# Reading the interface between a minibinder and a Nonomuraea cyclase

A tryptophan in a loop of the target, a cyclase from Nonomuraea, gave this site its character. Arginine, glutamate and proline followed it along the loop, while a nearby helical stretch offered mostly polar side chains. A helical minibinder of 88 residues was modelled across both surfaces.

Target sequence: MQRTLIVAKMDAANADAVAALFAKSDASELPHLIGASRRTLFRFHDLYFHLVEAGEDITDGLYKARSTELYKELNTGLSEFISPYDPNWREPKDAMATPFYHWEA

Starting binder: NSEAEELEASLSPYQRQLKRHLSASVRARQAGDSEGARRAAEAAVRLIREEGLSAREVYDAMDVVEDRLGIVFPQPFQWYLLAAVRQQ

A model of the two together, with the target as the first chain:
């Protein structure tokens, strides 16, 4: 199981609107194109955490999906509610957290 | 890549200017010039806001830059640019 964790800023009042955007997108072909098996969204104060789980690395699927109208519709909708973690951020930076420990039973 | 060449040929003058700002931001960052990258990104946002570019027009310019420079814009940068569309 491969895990990707994306961290960003979101006003907690917008969690339902963001969930609705993903619910619509997850009913489409987009998660299949990306290769995503499971999506969980977390909020904590003004922080947004997006965990994606997949059977294999989804990097190529994400890159291919980015040119699709399905991705652009979702991402445009998200941009109303989600913003970069650093409020002074004005250059491209990755939003993906780096794993540094793993344990299994 | 003929699809990217056709897209680039179809860009409006303002989209071509946006493409130049985005390319400048990428090149500055690759050269370790964080301040230059920031200034170019701010110029891109100002152009989007002031000239009223649509989300589609912004995506098309980004797609061309990604193809020409062989890069992928991070999702937070996409949100930064798209916020300018909403601020018109």
């Amino acid at each position: 199981m491969q895990r990707t964790l994306i961290v960003a800023k979101m006003d907690a009042a917008n969690a339902d609107a963001v969930a609705a955007l993903f619910a619509k997108s997850d009913a489409s072909e987009l998660p299949h194109l990306i290769g995503a098996s499971r999506r969980t969204l977390f909020r904590f104060h003004d922080l947004y955490f997006h965990l994606v789980e997949a059977g294999e690395d989804i990097t190529d699927g994400l890159y291919k999906a980015r040119s699709t109208e399905l991705y652009k519709e979702l991402n445009t909708g998200l941009s109303e509610f989600i913003s970069p973690y650093d409020p002074n951020w004005r250059e491209p930076k990755d939003a993906m957290a780096t794993p540094f420990y793993h344990w299994e039973a | 890549n003929s699809e990217a060449e056709e897209l680039e040929a179809s860009l409006s003058p303002y989209q071509r200017q946006l493409k130049r700002h985005l390319s400048a931001s990428v090149r500055a960052r690759q050269a370790g010039d964080s301040e230059g990258a920031r200034r170019a990104a701010e110029a891109a946002v100002r152009l989007i806001r002031e000239e009223g570019l649509s989300a589609r027009e912004v995506y098309d310019a980004m797609d061309v830059v990604e193809d020409r420079l062989g890069i992928v814009f991070p999702q937070p940068f996409q949100w930064y640019l798209l916020a300018a569309v909403r601020q018109q």

All structures and effects on binding described here came from computational prediction, not from laboratory measurement. In each round a script changed binder residues in the current lead, the best design up to that point.

## The target's Trp89 loop

Round 1 tried Ser34Gly+Glu42Arg. Binder Ser34 had only grazed target Glu91, whereas Glu42 had formed a salt bridge with target Arg90. With both changes applied, predicted binding was reduced. Neither new residue held a steady contact, and binder Trp79 lost touch with target Ala8 and Ser83. Replacing an acid with a positive charge beside an arginine was the likelier cause.

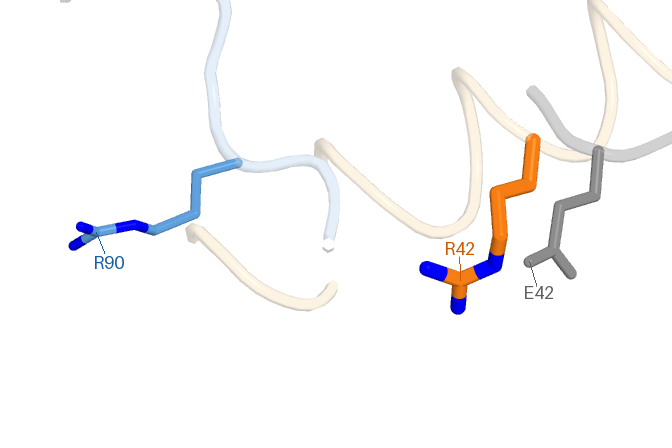
Glu42Arg is shown beside target Arg90, with the old side chain in gray, the new one in orange and the target in blue. Throughout, dashed lines are the polar contacts of just the one model drawn; the text goes by what most predictions agree on, which may be fewer bonds.

Round 2 brought Val72Thr+Phe77Tyr. Binder Val72 had rested against target Tyr63 and Arg66, and Phe77 against target Trp89 and Pro92. The pair hurt modelled binding. Thr72 kept only target Arg66 and Tyr77 only target Trp89, although binder Glu66 gained a salt bridge to that arginine. Each change put a hydroxyl on a nonpolar side chain, perhaps at a cost in shedding water.

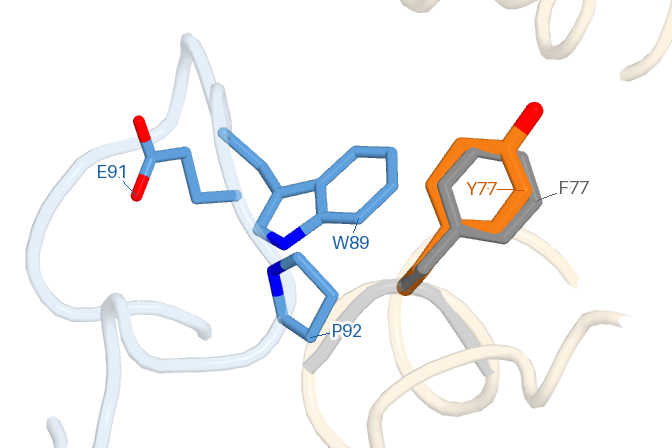
Phe77Tyr is shown with target Trp89, Glu91 and Pro92.

## The surface around binder Trp79

In round 3, Tyr59Phe+Trp79Leu altered two aromatic residues. Binder Tyr59 had lain against target Lys72 and hydrogen-bonded to target Asn75 and Thr76. Trp79 had nestled among target Ala8, Ser79, Ile82 and Ser83 while also bonding to Asn75. This variant was predicted to underperform the current lead by a wide margin, and it could not be placed reliably on the target. Neither new side chain could form hydrogen bonds, and leucine probably filled less of the space.

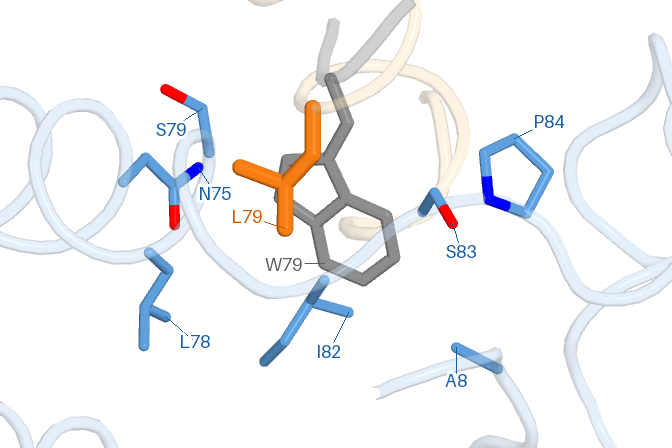
Trp79Leu is shown among target Ala8, Asn75, Ser79, Ile82 and Ser83.

Round 4 combined Phe77Ile+Trp79Leu, replacing the ring that met target Trp89 and Pro92 and the indole that reached target Asn75. After these changes, the binder showed a large loss in computed affinity. No dependable bound arrangement emerged. The recurrence of Trp79Leu cast suspicion on it, though it was never tested alone.

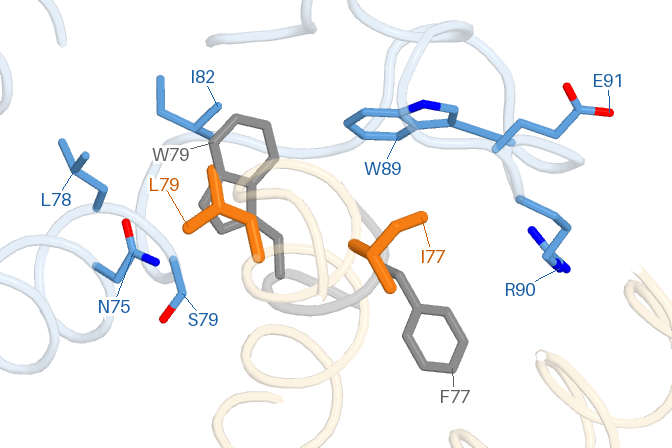
Trp79Leu and Phe77Ile are shown with target Asn75, Ser79, Ile82 and Trp89.

Round 5 introduced Pro76Val+Trp79Thr, changing the same tryptophan along with a proline that had touched target Pro84, Trp89 and Ala95. The prediction was that this variant might well bind far less tightly, and its position was uncertain. Threonine was probably too small to replace an indole, and two beta-branched residues may also have strained the binder's helix.

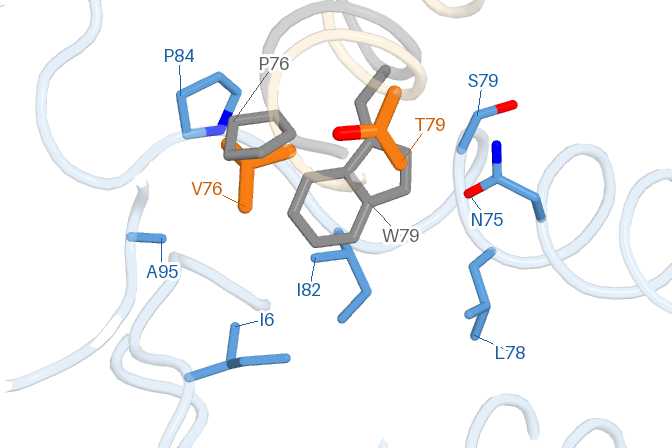
Trp79Thr and Pro76Val are shown with target Asn75, Ile82, Pro84 and Ala95.

## The flanks of the interface

Round 6 tested Arg29His+Arg86Glu. Binder Arg29 had leaned on target Pro92, while Arg86 had hydrogen-bonded to target Ser79 and lain along target Glu80. Given these changes, the variant was expected to fall short of the current lead. His29 met target Lys93 instead, binder Pro74 lost that lysine, and binder Glu66 paired with target Arg66. Glu86 sat close to target Glu80, suggesting repulsion between the acids.

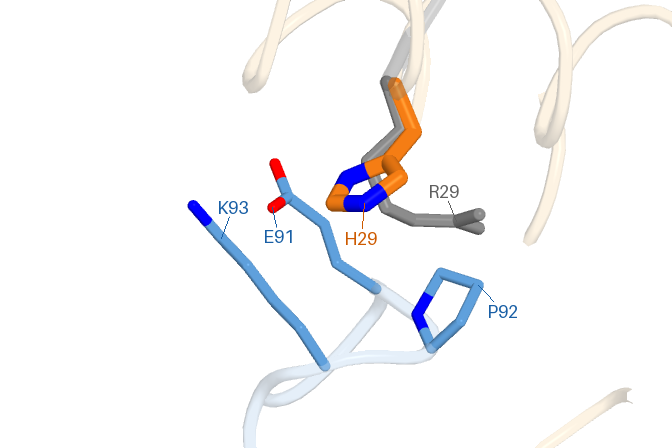
Arg29His is shown near target Glu91, Pro92 and Lys93, with the old binder laid onto the new pose.

Round 7 made Pro76Leu+Arg86Gly, replacing the proline beside target Pro84, Trp89 and Ala95 and the arginine beside target Ser79 and Glu80. With this pair in place, computed binding was weakened. Leu76 missed target Trp89, Gly86 made no lasting contact, and binder Arg38 and Glu42 both let go of target Arg90. Loosening on both flanks plausibly explained the result.

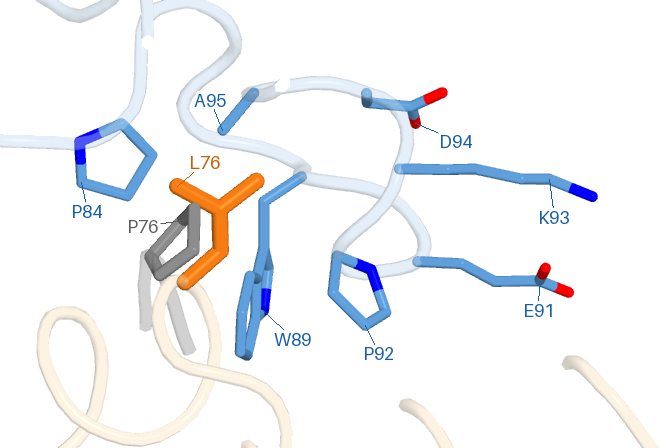
Pro76Leu is shown with target Pro84, Trp89, Pro92 and Ala95.

Round 8 concerned Asp63Gln+Arg86Met. Binder Asp63 had formed a salt bridge with target Lys72, and Arg86 had bordered target Glu80. The changes badly hurt predicted binding, leaving no trustworthy model of the complex. Each removed a charge that complemented its target neighbour, so lost attraction was a reasonable explanation.

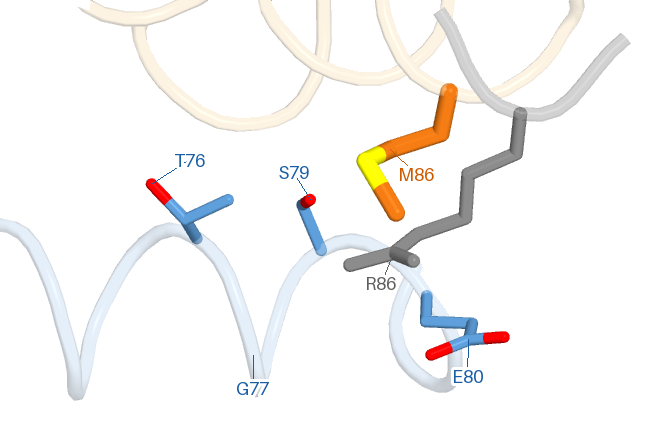
Arg86Met is shown with target Thr76, Gly77, Ser79 and Glu80.

Round 9 applied Val72Lys+Tyr80Val, still to the starting design. Binder Val72 had contacted target Tyr63 and Arg66, and Tyr80 had covered target Trp89 and Arg90. This binder far outperformed the current lead in predicted binding, and both changes were carried forward.

Binder Lys72 merely brushed target Arg66, while Val80 settled against target Pro84 and Trp89. Binder Ala41 now reached target Arg90, and binder Val45 reached target Trp89. In exchange, binder Pro76 lost target Trp89, and Tyr59 lost its bond to target Thr76. The smaller valine may have let a neighbouring binder helix approach the loop, although neither change was isolated.

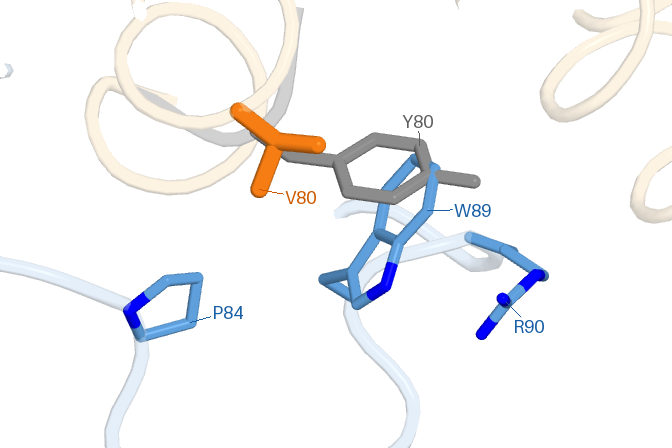
Tyr80Val is shown with target Pro84, Trp89 and Arg90.

## The helical face around target Asn75

Round 10 tried Tyr59His+Ala83Pro. Binder Tyr59 still touched target Lys72 and bonded to target Asn75, while Ala83 skimmed target Ser79. After the changes, modelled affinity dropped steeply and the binder's placement became unreliable. Proline probably disturbed its helix, and histidine may have been too short to reproduce the tyrosine's bond.

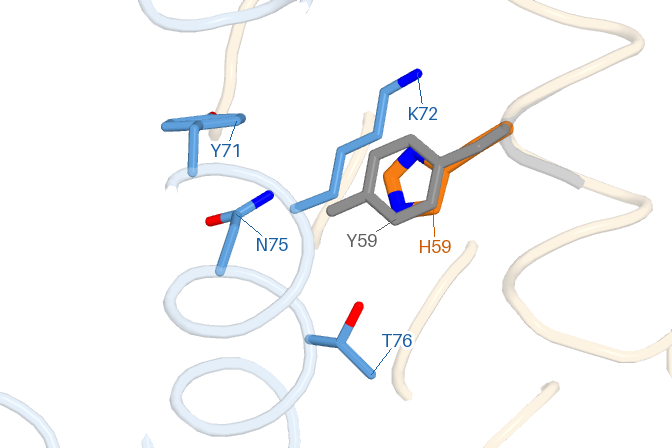
Tyr59His is shown with target Tyr71, Lys72, Asn75 and Thr76, with the variant laid onto the earlier design's pose.

Round 11 used Tyr59Phe+Gln75Phe, replacing two binder residues that had hydrogen-bonded to target Asn75. By prediction, this variant might well hold the target much less tightly than the current lead. No clear binding geometry was found. Phenylalanine at both positions presumably deprived the asparagine of polar partners.

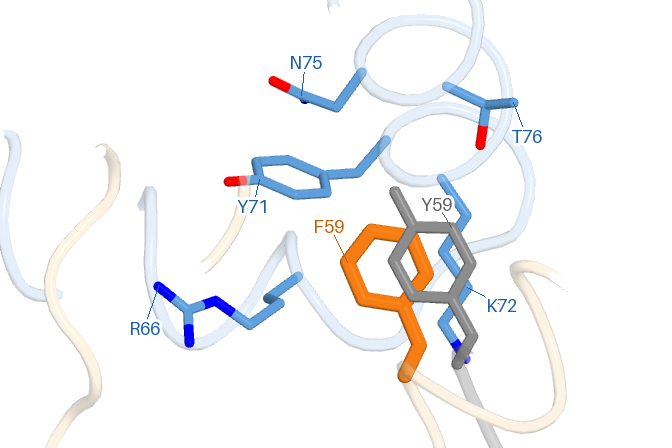
Tyr59Phe is shown with target Arg66, Tyr71, Lys72, Asn75 and Thr76.

Round 12 paired Tyr59Phe+Phe77Tyr, removing a hydroxyl beside target Asn75 and adding one to the ring against target Trp89 and Pro92. Given this exchange, the variant was expected to fall far short of the current lead. Both rings kept their packing partners, but the bond from position 59 to target Asn75 vanished, and binder Arg29 lost contact with target Glu91. This pointed to the Tyr59 hydroxyl, though Phe77Tyr could have shared the blame.

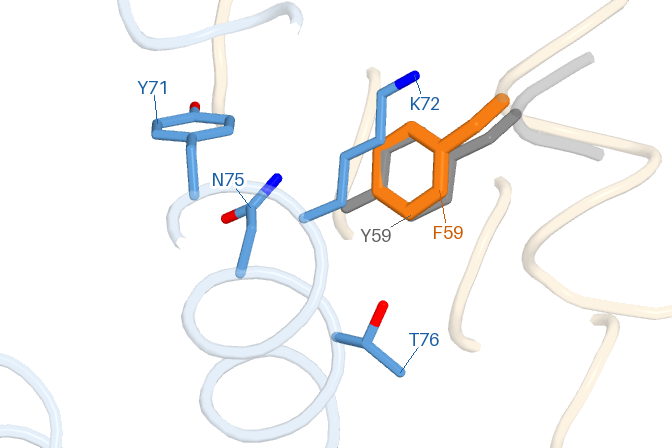
Tyr59Phe is shown beside target Tyr71, Lys72, Asn75 and Thr76.

Round 13 introduced Ala37Val+Gln75Ser. Binder Ala37 had scarcely reached target Arg90, and Gln75 had bonded to target Asn75. With these changes applied, predicted binding was enhanced, and the variant became the current lead.

Val37 lay against target Glu91, and Ser75 hydrogen-bonded to target Tyr71. Meanwhile binder Arg29 and Ser34 lost contacts with that glutamate, and binder Phe77 lost target Pro92. Added nonpolar surface and a short polar side chain suited to the tyrosine may have outweighed those losses, but their contributions could not be separated.

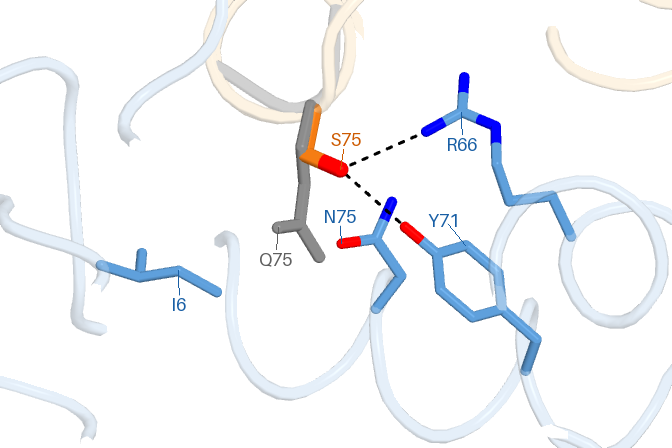
Gln75Ser is shown with target Ile6, Arg66, Tyr71 and Asn75.

Round 14 turned to Trp79His+Arg86Lys. Binder Trp79 still spanned target Ala8, Asn75, Ser79, Ile82 and Ser83. Arg86 now bonded to the backbone of target Thr76 and touched target Glu80. The pair severely hurt computed binding, and no convincing complex formed. Keeping an aromatic ring and a positive charge was apparently insufficient, perhaps because the indole's size or arginine's bonding geometry mattered.

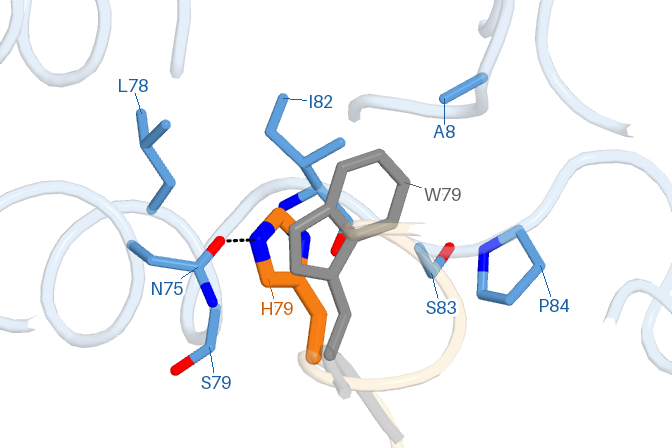
Trp79His is shown among target Ala8, Asn75, Ser79, Ile82 and Ser83.

Round 15 tested Phe73Glu+Gln78Trp. Binder Phe73 had made a backbone hydrogen bond with target Arg66, and Gln78 had bonded to target Asn75. The resulting binder was predicted to underperform the current lead greatly, with no well-defined position on the target. Tryptophan may have crowded the asparagine, while losing the phenylalanine ring may have unsettled the binder's loop.

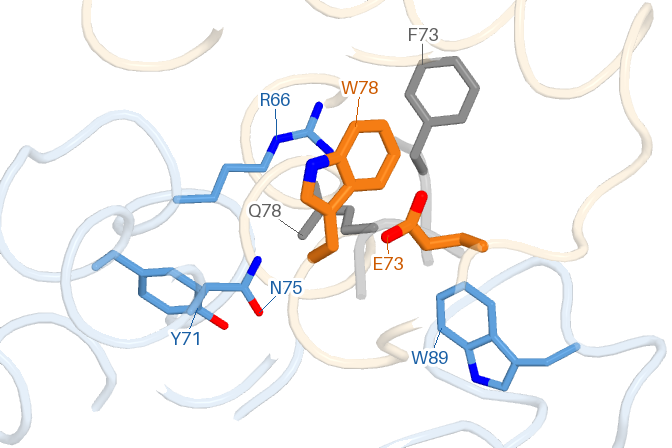
Gln78Trp and Phe73Glu are shown with target Arg66, Tyr71, Asn75 and Trp89.

Round 16 made Val45Ala+Ser75Gln, trimming the valine against target Trp89 and restoring glutamine where serine had bonded to target Tyr71. After this, the binder showed a large loss in predicted affinity. Ala45 had no stable contact, Gln75 returned to target Asn75, and binder Gln78 picked up target Tyr71. Binder Val37, Glu42 and Pro76 lost packing against target Glu91, Arg90 and Asp94, respectively. Because earlier leads had carried Gln75, a looser fit along the loop seemed a likely contributor.

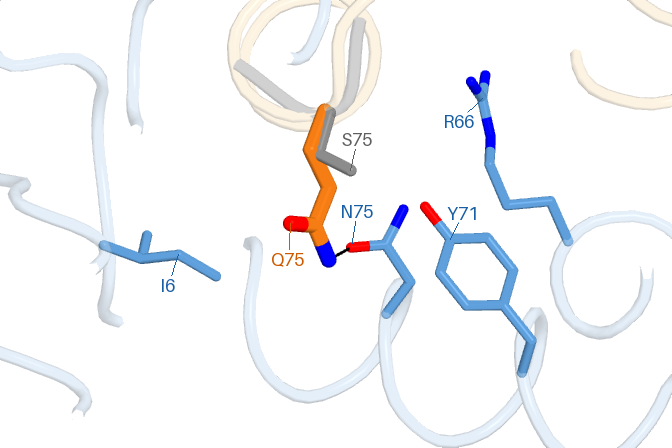
Ser75Gln is shown with target Ile6, Arg66, Tyr71 and Asn75.

## The basic patch at target Arg66 and Lys72

Round 17 tried Asp63Tyr+Glu66Gln. These binder acids had formed salt bridges with target Lys72 and Arg66, respectively. The modelling suggested that the variant might well bind far less tightly, and its placement was doubtful. Lost charge pairing was the probable reason, possibly compounded by the tyrosine's bulk.

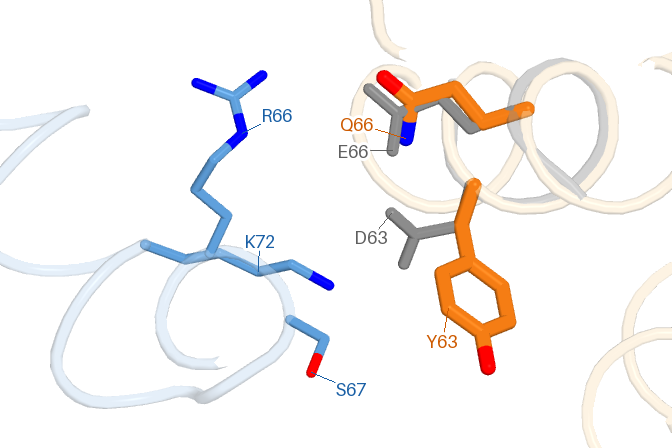
Asp63Tyr and Glu66Gln are shown with target Arg66, Ser67 and Lys72, with the variant laid onto the earlier design's pose.

## The interface as a whole

The best design was the one from round 13, carrying Ala37Val+Val72Lys+Gln75Ser+Tyr80Val. It was predicted to bind far better than the starting binder, and its interface was modelled with confidence.

Final binder: NSEAEELEASLSPYQRQLKRHLSASVRARQAGDSEGVRRAAEAAVRLIREEGLSAREVYDAMDVVEDRLGIKFPSPFQWVLLAAVRQQ

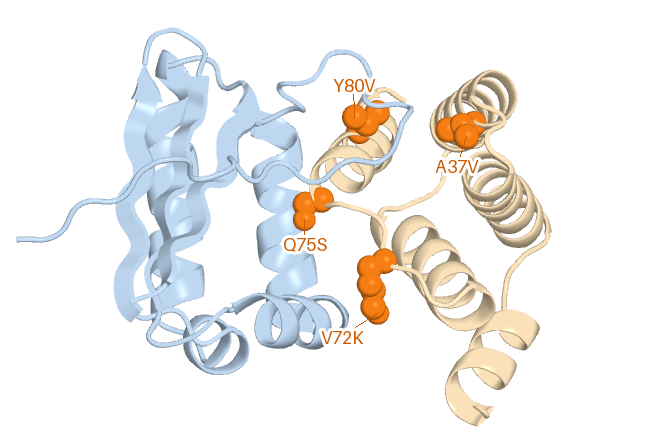
The final complex is shown with the target in pale blue, the binder in pale orange and the side chains that differ from the start as orange spheres.

Because changes always came in pairs, the preferences of single positions remained inferences. On the target's helical face, the predictions favored binder Trp79 for broad packing, together with Tyr59 and Gln78, all hydrogen-bonding to target Asn75. A small polar residue, binder Ser75, suited target Tyr71.

Along the target's Trp89 loop, they favored compact nonpolar side chains: valine at binder positions 37, 45 and 80, alongside Ala41, Pro76 and the plain ring of Phe77. On the flanks they favored complementary charges, with binder Glu42, Asp63 and Glu66 facing target Arg90, Lys72 and Arg66, and binder Arg29 and Arg86 near target Glu91 and Glu80.

The predictions argued against shrinking binder Trp79 or Val45, removing the Tyr59 hydroxyl, adding one to Phe77, placing proline within a helix, and neutralizing or reversing those flanking charges.